The binder covers a surface of the target made up of one face of a helix, the strand that follows it and a neighboring loop. The target is an aminotransferase class I/class II large domain-containing protein from Fusobacterium animalis, possibly a single domain of it, and the binder is an antibody Fv. All structures and outcomes described here are model predictions rather than experimental findings.

Target sequence: MDKHLEKLRLNLKKKMEYMISELQKIKHLEIMHIPKGGFFIWVNLANYINSEKFYYKCRLRGLSILPGFIFYSSTEEVTSKIRISIVPSTIKEMKRGLEIIQDVLNNCDFKLN

Starting design: VH: EVQLQESGAELMKPGASVKISCKATGYTLTDYEIEWIKQRPGHSLEWIGEIDPKNGNTYYNEKVKGKVTFTADASSNTAYMQLSSLTSEDSAVYYCARFTNSHEYWGQGTTLTVSS VL: DIELTQSPATLSVTPGDSVSLSCRASQSIYLVLHWYQQKSHESPRLLIKYSKTSASGIPSRFSGSGSGTDFTLSINSVETEDFGVYFCQQRSDEPRTFGGGTKLDIK

The predicted pose of the binder on its target:
């Protein structure tokens, strides 16, 4: 039992480090903060990215089906913030979500002046 | 070539106020947040806070509460930090900076000296 | 506030030596630790981002390691232009904080 729990904790740490390591490579995002004791990362889109277009294109590519990627919006406004939780996600799911985000951001149509 | 150009050195008396400027060239100021950092002589760097020039939202380190005010002017592509009620503890070099995942840019620093 | 403790405070070396500088965080910051070099009368220069990733244009003799609370900046074969003060910074939480610095003196 104790060995099983230790392995689980190491796996969660590795997932967090993996996600941070990959997010830092995306120049259009900023890691805002990582709450103490949490297993999620707050990420912000750069001000020149049209958040509404970005989220729409991500949904079209299936990001909304992947666990752990949460976009915040209101009835009147979509925020630039993304919460990424690693607890519900496998490494494969995290890789797919990152691929979708990077693919969408490589499209110049999303930039605003 | 992105640059952050700060205003020149200031010599001030206690109780006065000063406004330090940080002019961005090579990019549109409202595209990124601007952070401010203080360094007293012989001391480490101290994060003062940040401003989002797009909407004017600010975050201040609790340690500088009531001392500093950040503003930004999109038309001049310039961010500002005002320090009020100056004391000798405010004597320092002040940097503006822009941090992103891909690169960081620092101003050259503005030396503020507060003496009687 | 997340406190960063750097050690040693001062390190004197001969060019060609290899050195390690330590930064310890008061709580886990995962990989969100950056290393800066500051020379006299200059703005800080980023050396290593996210604990282990070299910044653009930084000589390969600089490398970083660690995660969680214990981090190391290594300089392999120190050169005379490496003297100055080295700072670690965490950006895992607000306020962002810096370590107290390690001064590297060249003999």
């Amino acid at each position: 039992m104790d060995k099983h729990l230790e392995k689980l904790r190491l796996n969660l740490k590795k997932k967090m480090e993996y996600m941070i390591s990959e997010l830092q490579k995306i120049k259009h995002l900023e890691i805002m903060h990582i709450p103490k004791g949490g297993f999620f990362i707050w990420v912000n889109l750069a001000n020149y990215i049209n958040s509404e277009k970005f989220y729409y294109k991500c949904r079209l590519r299936g990001l909304s089906i992947l666990p752990g990627f949460i976009f915040y919006s209101s009835t009147e406004e979509v925020t630039s913030k993304i919460r990424i939780s690693i607890v519900p996600s496998t490494i494969k799911e995290m890789k797919r979500g990152l691929e979708i985000i990077q693919d969408v951001l490589n499209n110049c149509d999303f930039k605003l002046n | 070539e992105v640059q952050l150009q700060e205003s020149g050195a200031e010599l001030m008396k206690p109780g006065a106020s000063v406004k330090i400027s940080c002019k961005a060239t090579g990019y549109t100021l409202t595209d990124y947040e601007i952070e401010w950092i203080k360094q007293r002589p012989g001391h480490s760097l101290e994060w003062i806070g940040e401003i989002d020039p797009k909407n004017g939202n600010t975050y201040y380190n609790e340690k500088v509460k009531g001392k500093v005010t950040f503003t930004a002017d999109a038309s001049s592509n310039t961010a500002y930090m005002q320090l009020s009620s100056l004391t000798s503890e405010d004597s320092a070099v002040y940097y503006c900076a822009r941090f992103t995942n891909s690169h960081e840019y620092w101003g050259q620093g503005t030396t503020l000296t507060v003496s009687s | 506030d997340i406190e960063l403790t750097q050690s040693p405070a001062t390190l004197s070396v001969t060019p060609g030596d290899s050195v390690s500088l330590s930064c310890r965080a008061s709580q886990s910051i995962y990989l969100v630790l950056h290393w800066y070099q500051q020379k006299s009368h200059e703005s800080p220069r980023l050396l290593i981002k996210y604990s282990k990733t070299s910044a653009s244009g930084i000589p390969s003799r600089f490398s970083g390691s660690g995660s969680g609370t214990d981090f190391t900046l290594s300089i392999n074969s120190v050169e005379t232009e490496d003297f100055g003060v080295y700072f670690c910074q965490q950006r895992s939480d607000e306020p962002r904080t810096f370590g107290g610095g390690t001064k590297l003196d060249i003999k």

Residues are numbered sequentially along each chain, without an antibody numbering scheme. In the starting model, the light chain lies across target Met16, Ile20 and Gln24 on the helix and Glu30 to Ile34 on the strand. The heavy chain meets the end of the helix and the loop carrying target Asn47 and Tyr48. Each trial is made from, and compared with, the best design so far, called the incumbent.

Trial 1 makes the swap light Thr53Val in CDR-L2, where threonine hydrogen-bonds to target Gln24. Predicted affinity is about the same, and the starting design remains the incumbent. Valine has a similar shape but no hydroxyl and only grazes Gln24, suggesting that this hydrogen bond adds little.

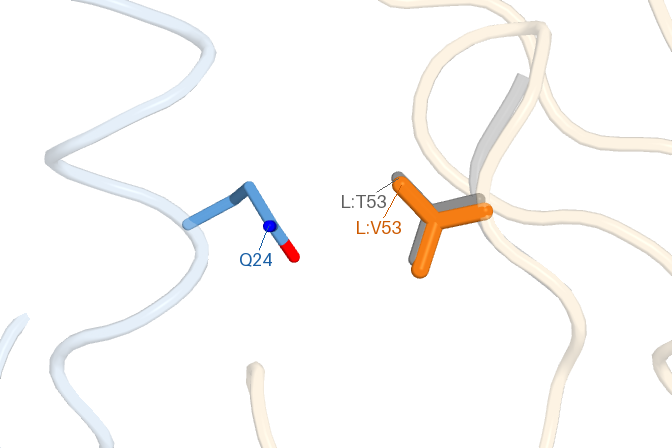
Light Thr53Val beside target Gln24, with the old side chain in gray, the new one in orange and the target in blue. In every panel, a dashed line is a polar contact in that particular model; the text follows the consensus of the predictions, so the two can differ.

Trial 2 combines heavy Asn101Thr in CDR-H3 with light Arg96His in CDR-L3. The asparagine hydrogen-bonds to the backbone of target Leu23, Ile26 and Leu29, and the arginine to that of target Met32. The pair is predicted to weaken binding greatly and is dropped. The model cannot place this variant reliably. Both shorter side chains may fail to reach the target backbone, but their effects cannot be separated.

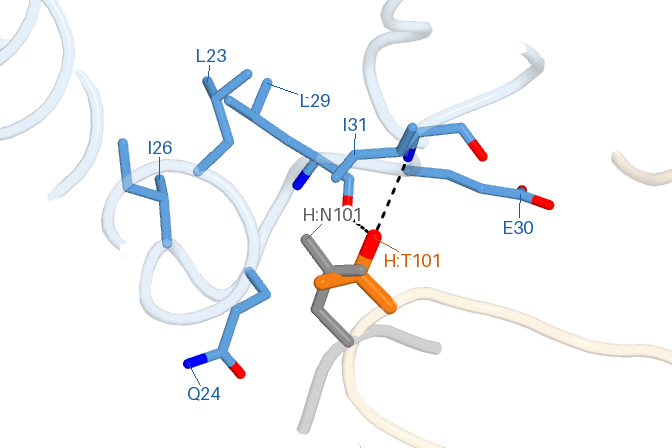
Heavy Asn101Thr with target Leu23, Gln24, Ile26 and Leu29.

Trial 3 tests light Tyr30Leu in CDR-L1, whose ring rests against target Met16, Ile20 and Ile34. Predicted affinity decreases sharply, and tyrosine stays. No dependable binding geometry emerges. Since leucine is also hydrophobic, this patch between helix and strand probably needs the reach or broad face of the ring.

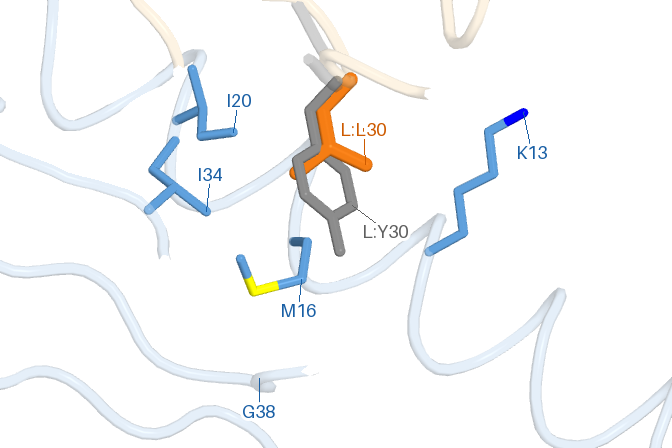
Light Tyr30Leu with target Met16, Ile20 and Ile34.

Trial 4 introduces light Ser92Asp in CDR-L3, at a main-chain hydrogen bond to the backbone of target Ile34. The swap is computed to be highly unfavorable and is discarded. The arrangement of the complex becomes uncertain. Aspartate could in principle make the same backbone bond, so the likely cost is a larger, charged side chain shedding water beside a nonpolar surface.

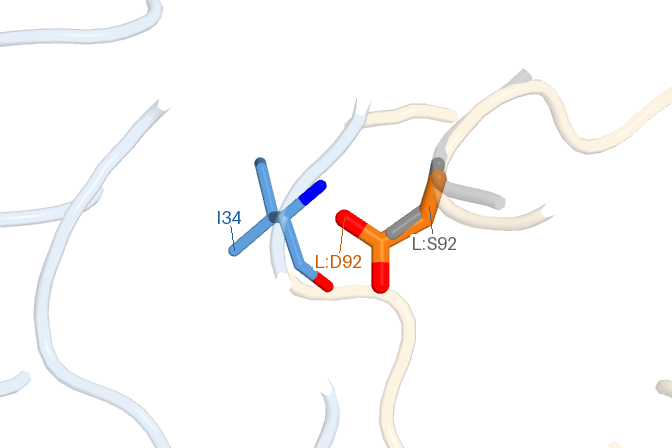
Light Ser92Asp near target Ile34, with the variant laid onto the earlier design's pose.

Trial 5 pairs heavy Tyr32Leu in CDR-H1 with light Arg91Lys in CDR-L3. The tyrosine lies against target Tyr48, and the arginine forms a salt bridge with target Glu30. The modelled interaction gets much weaker, and neither swap is kept. The new contacts cannot be assigned with confidence. Lysine preserves the charge, so the loss may reflect arginine's particular geometry, the missing aromatic ring, or both.

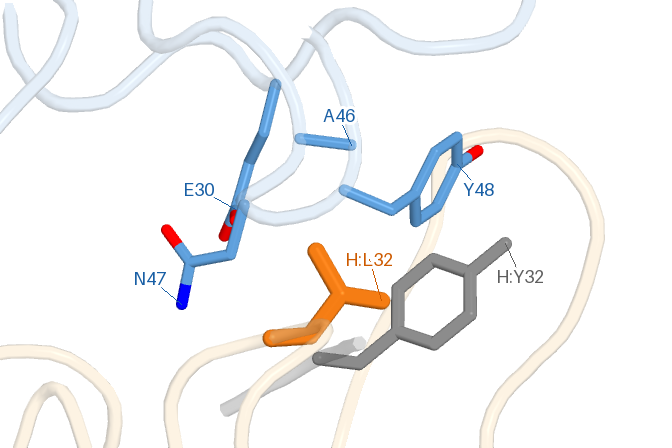
Heavy Tyr32Leu with target Glu30, Ala46, Asn47 and Tyr48.

Trial 6 makes heavy Asp52Asn in CDR-H2, where aspartate hydrogen-bonds to target Asn47. The swap is predicted to strengthen binding, and the variant becomes the incumbent. Asparagine bonds to the same partner, so the contacts alone do not explain the gain. A neutral amide may be cheaper to bury, or may ease repulsion in a region where heavy Glu33 and Glu35 start out close to target Glu30.

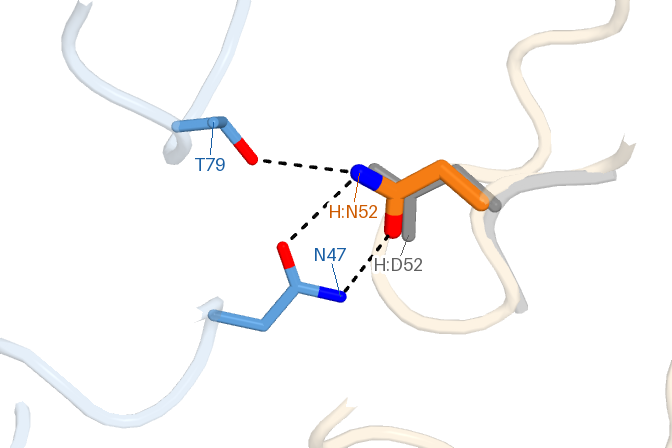
Heavy Asp52Asn with target Asn47 and Thr79.

Trial 7 changes adjacent CDR-H1 residues through heavy Asp31Val and Tyr32Gly. Both original residues touch target Tyr48, and the aspartate shares a backbone hydrogen bond with target Asn47. Predicted affinity decreases steeply, so the incumbent stands. Valine touches Asn47 without that bond, glycine makes no lasting contact, and heavy Asn52 and Lys54 also lose their hydrogen bonds to Asn47. The original pair probably helps hold both heavy-chain loops against this part of the target.

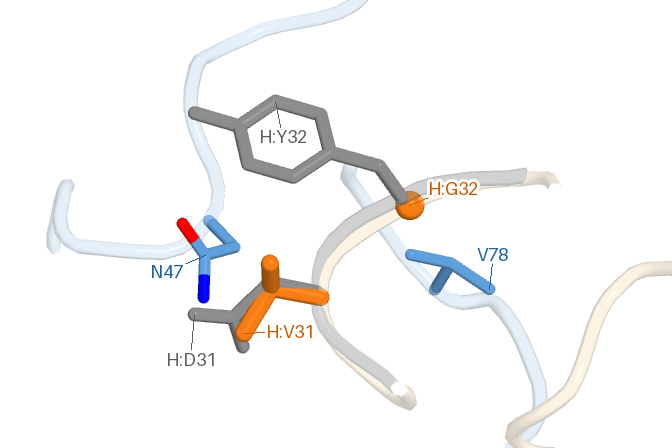
Heavy Asp31Val and Tyr32Gly near target Asn47 and Val78, with the old binder laid onto the new pose.

Trial 8 joins heavy Asp31Phe to light Tyr50Asn in CDR-L2. The aspartate meets target Asn47 and Tyr48, while the tyrosine covers target Ile20, Gln24 and Ile31. The combination is predicted to impair binding severely and is set aside. The model settles on no clear orientation. A small amide could leave the isoleucines uncovered, although the bulky phenylalanine could also disturb the loop contact.

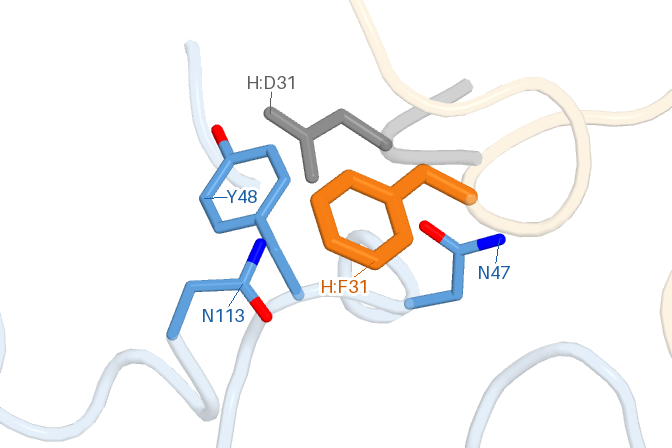
Heavy Asp31Phe with target Asn47, Tyr48 and Asn113.

Trial 9 applies light Tyr50Leu and Arg96Lys, replacing the ring over target Ile20 and Ile31 and the arginine bonded to the target Met32 backbone. The result is computed to be strongly unfavorable, and the incumbent is retained. No trustworthy structure is obtained. Preserving hydrophobicity and charge appears insufficient, and shape probably matters at one or both sites.

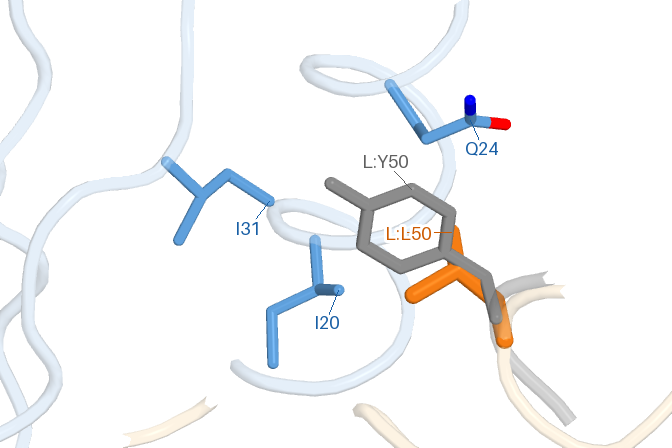
Light Tyr50Leu with target Ile20, Gln24 and Ile31.

Trial 10 combines heavy Ser102Arg in CDR-H3 with light Leu31Ala in CDR-L1. The serine just brushes target Lys27, and the leucine leans on target Glu17. The modelled interaction gets far weaker, and both swaps are dropped. The binder's position is left unresolved. Arginine may be repelled by Lys27, and alanine may give up useful packing on the helix.

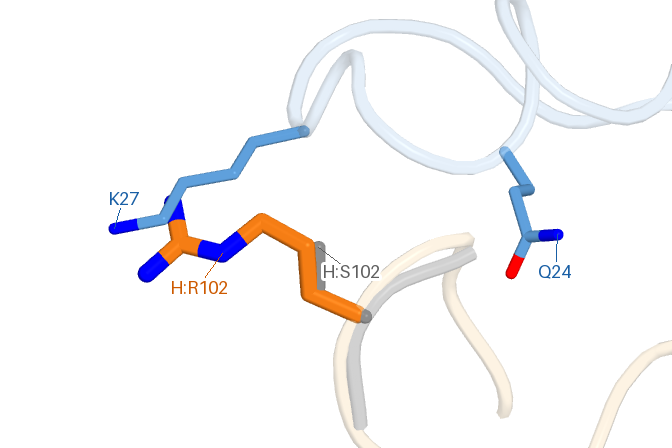
Heavy Ser102Arg near target Gln24 and Lys27, with the variant laid onto the earlier design's pose.

Trial 11 tests heavy Asn52Gly with light Tyr50Gln. The asparagine hydrogen-bonds to target Asn47, and the tyrosine sits on target Ile20, Gln24 and Ile31. The swaps are predicted to weaken binding substantially and are not carried forward. The model offers no reliable contacts. Glycine has no side chain to bond with and glutamine has no aromatic face, so either could be responsible.

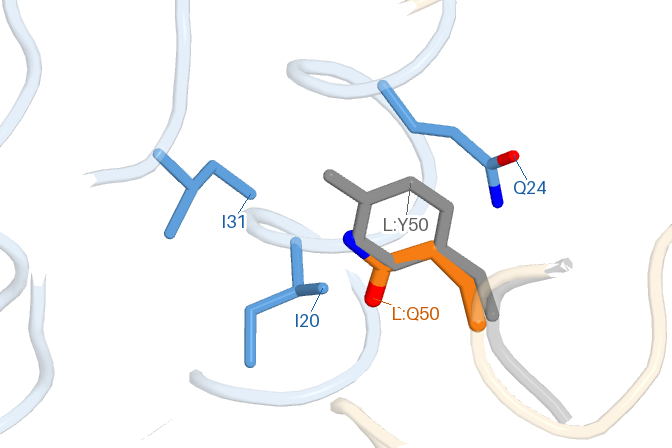
Light Tyr50Gln near target Ile20, Gln24 and Ile31, with the variant laid onto the earlier design's pose.

Trial 12 makes light Ser92Ala and Glu94Tyr in CDR-L3. The serine bonds through its backbone to target Ile34, and the glutamate scarcely reaches target Met32. Predicted affinity increases, and both swaps join heavy Asn52 in the incumbent. Alanine keeps the backbone bond, tyrosine lies against target Met32 and His33, and light framework Ser67 gains a hydrogen bond to target Lys13. Added packing along the strand is a plausible cause, though neither swap is tested alone. Together with trial 4, this suggests that light position 92 suits a small, uncharged residue.

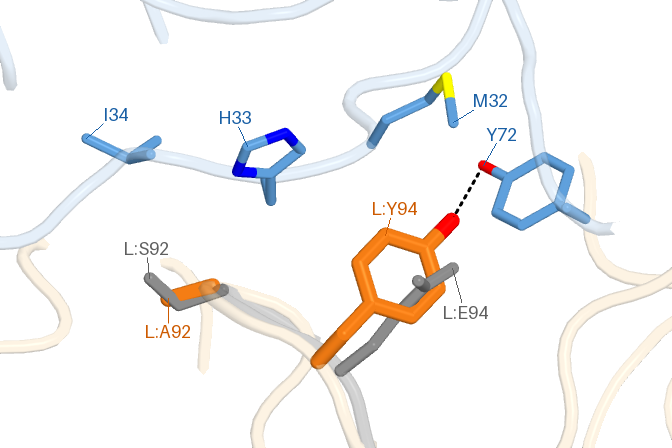
Light Ser92Ala and Glu94Tyr with target Met32, His33, Ile34 and Tyr72.

Trial 13 introduces light Tyr50Trp and Thr53Ser. The tyrosine contacts target Ile20, Gln24 and Ile31, and the threonine hydrogen-bonds to that same glutamine. The pair is computed to be very unfavorable and is rejected. The binder shifts, placing tryptophan against target Glu52 and Ser73 and bonding serine to the target Ser74 backbone, while light Ser67 loses target Lys13. The larger ring may not fit the original site, although a contribution from the serine cannot be excluded.

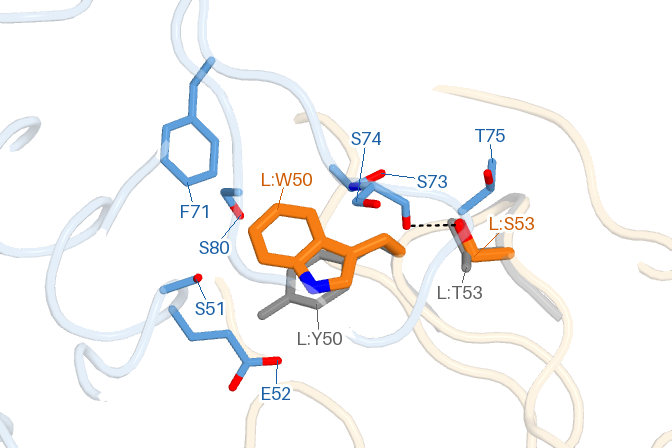
Light Tyr50Trp and Thr53Ser near target Glu52, Ser73 and Ser74, with the old binder laid onto the new pose.

Trial 14 makes the single swap light Tyr50Ser, at the ring that spans target Ile20, Gln24 and Ile31. Predicted affinity decreases greatly, and tyrosine is retained. The complex has no well-defined arrangement. Here the loss belongs to this position alone, probably because serine is too small and polar to cover the isoleucines. Removing the tyrosine may therefore also have contributed in trials 8, 9, 11 and 13.

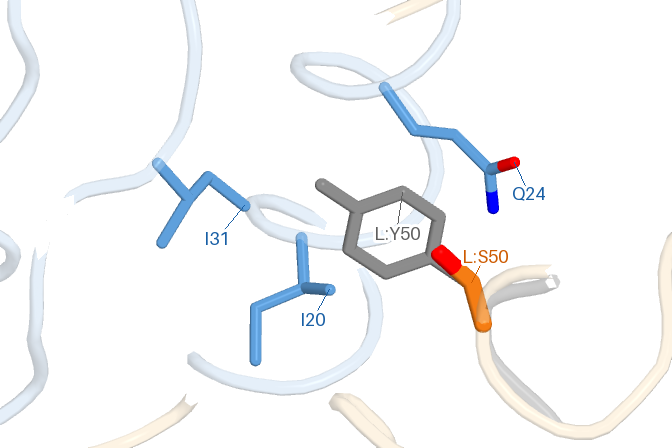
Light Tyr50Ser near target Ile20, Gln24 and Ile31, with the variant laid onto the earlier design's pose.

Trial 15 tests heavy Asn101Gln, lengthening the amide side chain that bonds to the backbone of target Leu23, Ile26 and Leu29. The modelled interaction is essentially unchanged, and the incumbent keeps asparagine. Glutamine makes the same hydrogen bonds and touches target Gln24, Leu29 and Glu30. The end of the helix seems to accept either length when the amide is preserved.

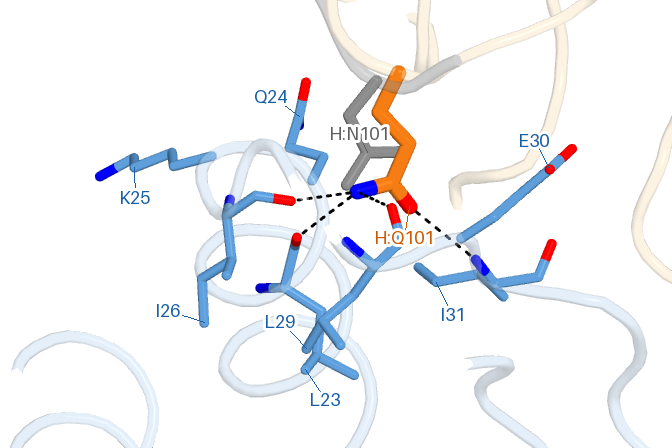
Heavy Asn101Gln with target Leu23, Gln24, Ile26, Leu29 and Glu30.

Trial 16 pairs heavy Lys54Leu in CDR-H2 with heavy Ser102Gln. The lysine touches target Asn47 and bonds to its backbone, while the serine has only marginal contact with target Lys27. The swaps are predicted to improve binding, and both enter the incumbent. Leucine stays against Asn47 without the hydrogen bond, and glutamine now rests on Lys27. Heavy Asp31 also gains a salt bridge to target Lys111, and heavy Asn101 gains packing against target Leu29. Closer packing and one less positive charge facing a lysine-rich target may both help, but the credit cannot be divided.

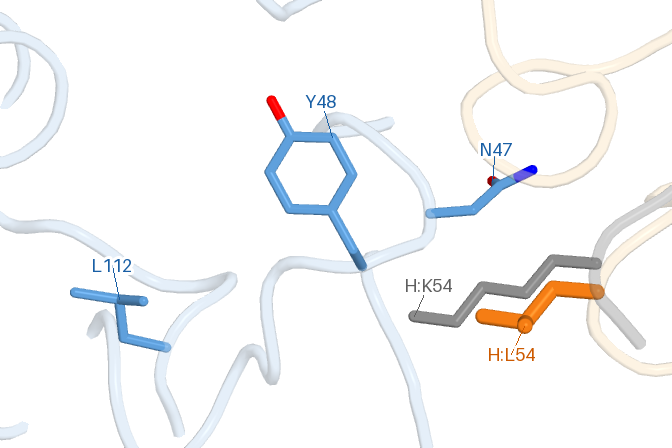
Heavy Lys54Leu with target Asn47, Tyr48 and Leu112.

Trial 17 combines heavy Leu54Tyr and Asn101Gln. The leucine touches target Asn47, and in this incumbent the asparagine bonds to the backbone of target Leu23 and Leu29. The modelled interaction gets weaker, and the variant is dropped. Tyrosine reaches target Tyr48 as well as Asn47, while glutamine keeps the bond to Leu23 but loses that to Leu29. Since the glutamine was neutral in trial 15, the bulkier ring or its combination with glutamine is the likelier cause, although the background differs.

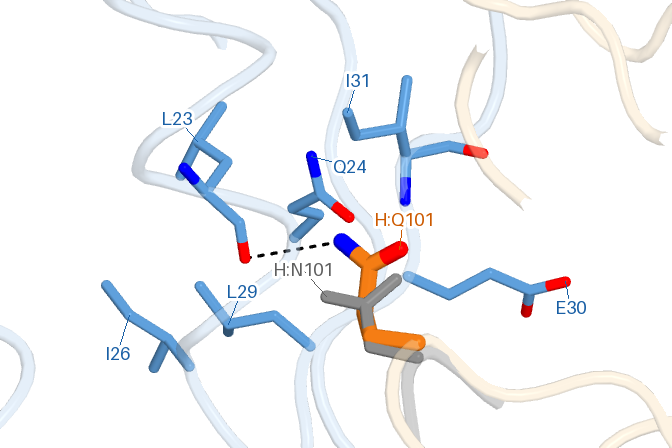
Heavy Asn101Gln with target Leu23, Gln24, Leu29 and Glu30.

Trial 18 couples heavy Asn101Gln with light Val32Ile in CDR-L1. The asparagine engages the backbone of target Leu23 and Leu29, and the valine touches target Ile20. Predicted affinity stays about level, and the incumbent remains. Glutamine adds backbone bonds to target Ile26 and Ile31, and isoleucine extends to target Ile34. Meanwhile heavy Tyr32 trades target Ala46 for Tyr48, and light Tyr94 loses its packing against target Met32. These gains and losses may cancel.

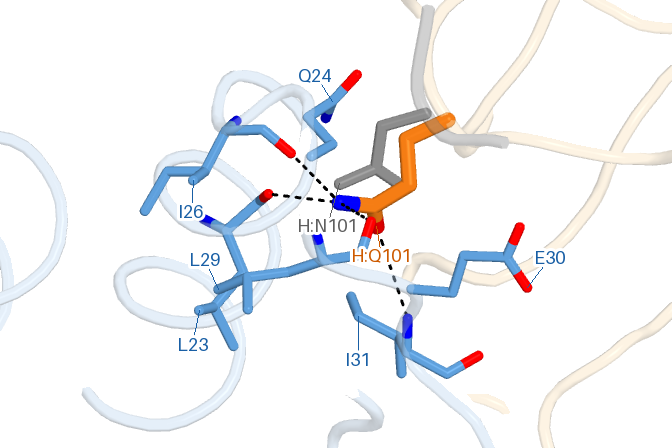
Heavy Asn101Gln with target Leu23, Ile26, Leu29 and Ile31.

The best design overall is the incumbent from trial 16, carrying heavy Asp52Asn, Lys54Leu and Ser102Gln with light Ser92Ala and Glu94Tyr. Its predicted binding is far stronger than that of the starting design, and its interface is modelled with confidence.

Final design: VH: EVQLQESGAELMKPGASVKISCKATGYTLTDYEIEWIKQRPGHSLEWIGEINPLNGNTYYNEKVKGKVTFTADASSNTAYMQLSSLTSEDSAVYYCARFTNQHEYWGQGTTLTVSS VL: DIELTQSPATLSVTPGDSVSLSCRASQSIYLVLHWYQQKSHESPRLLIKYSKTSASGIPSRFSGSGSGTDFTLSINSVETEDFGVYFCQQRADYPRTFGGGTKLDIK

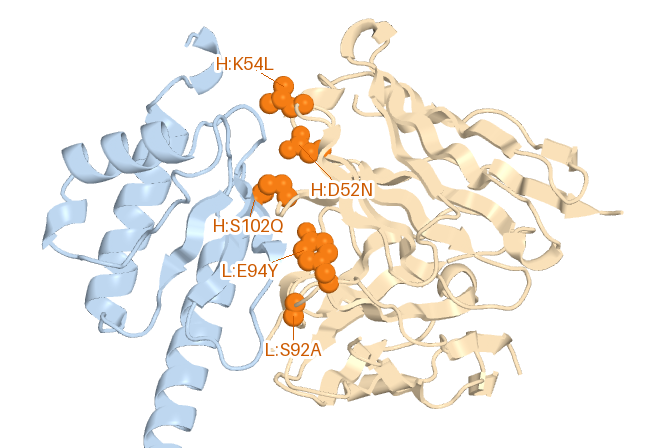
The whole final complex, with the target in pale blue, the binder in pale orange and the side chains that differ from the start as orange spheres.

Against this target, the predictions favor aromatic cover for the hydrophobic patch formed by target Met16, Ile20, Ile31 and Ile34. Light Tyr30 and Tyr50 supply it, and single swaps support the importance of each. Along the strand, they favor a small, uncharged residue at light 92, bonded through its backbone to target Ile34, together with tyrosine at light 94. Light Arg91 and Arg96 engage target Glu30 and the Met32 backbone and appear worth keeping, although that evidence comes only from paired swaps.

On the heavy chain, the predictions favor an amide at position 101 to meet the backbone at the end of the helix, and asparagine over aspartate at 52, facing target Asn47. They also favor retaining heavy Asp31 and Tyr32 against the target loop, and combining leucine at heavy 54 with glutamine at heavy 102. They disfavor replacing light Tyr30 or Tyr50 and placing aspartate at light 92. Less certainly, they argue against arginine opposite target Lys27, trimming light Leu31 and adding a ring at heavy 54. Extra contacts alone do not ensure higher predicted affinity, and the favored swaps are those that adjust charge or packing while leaving the central aromatic contacts in place.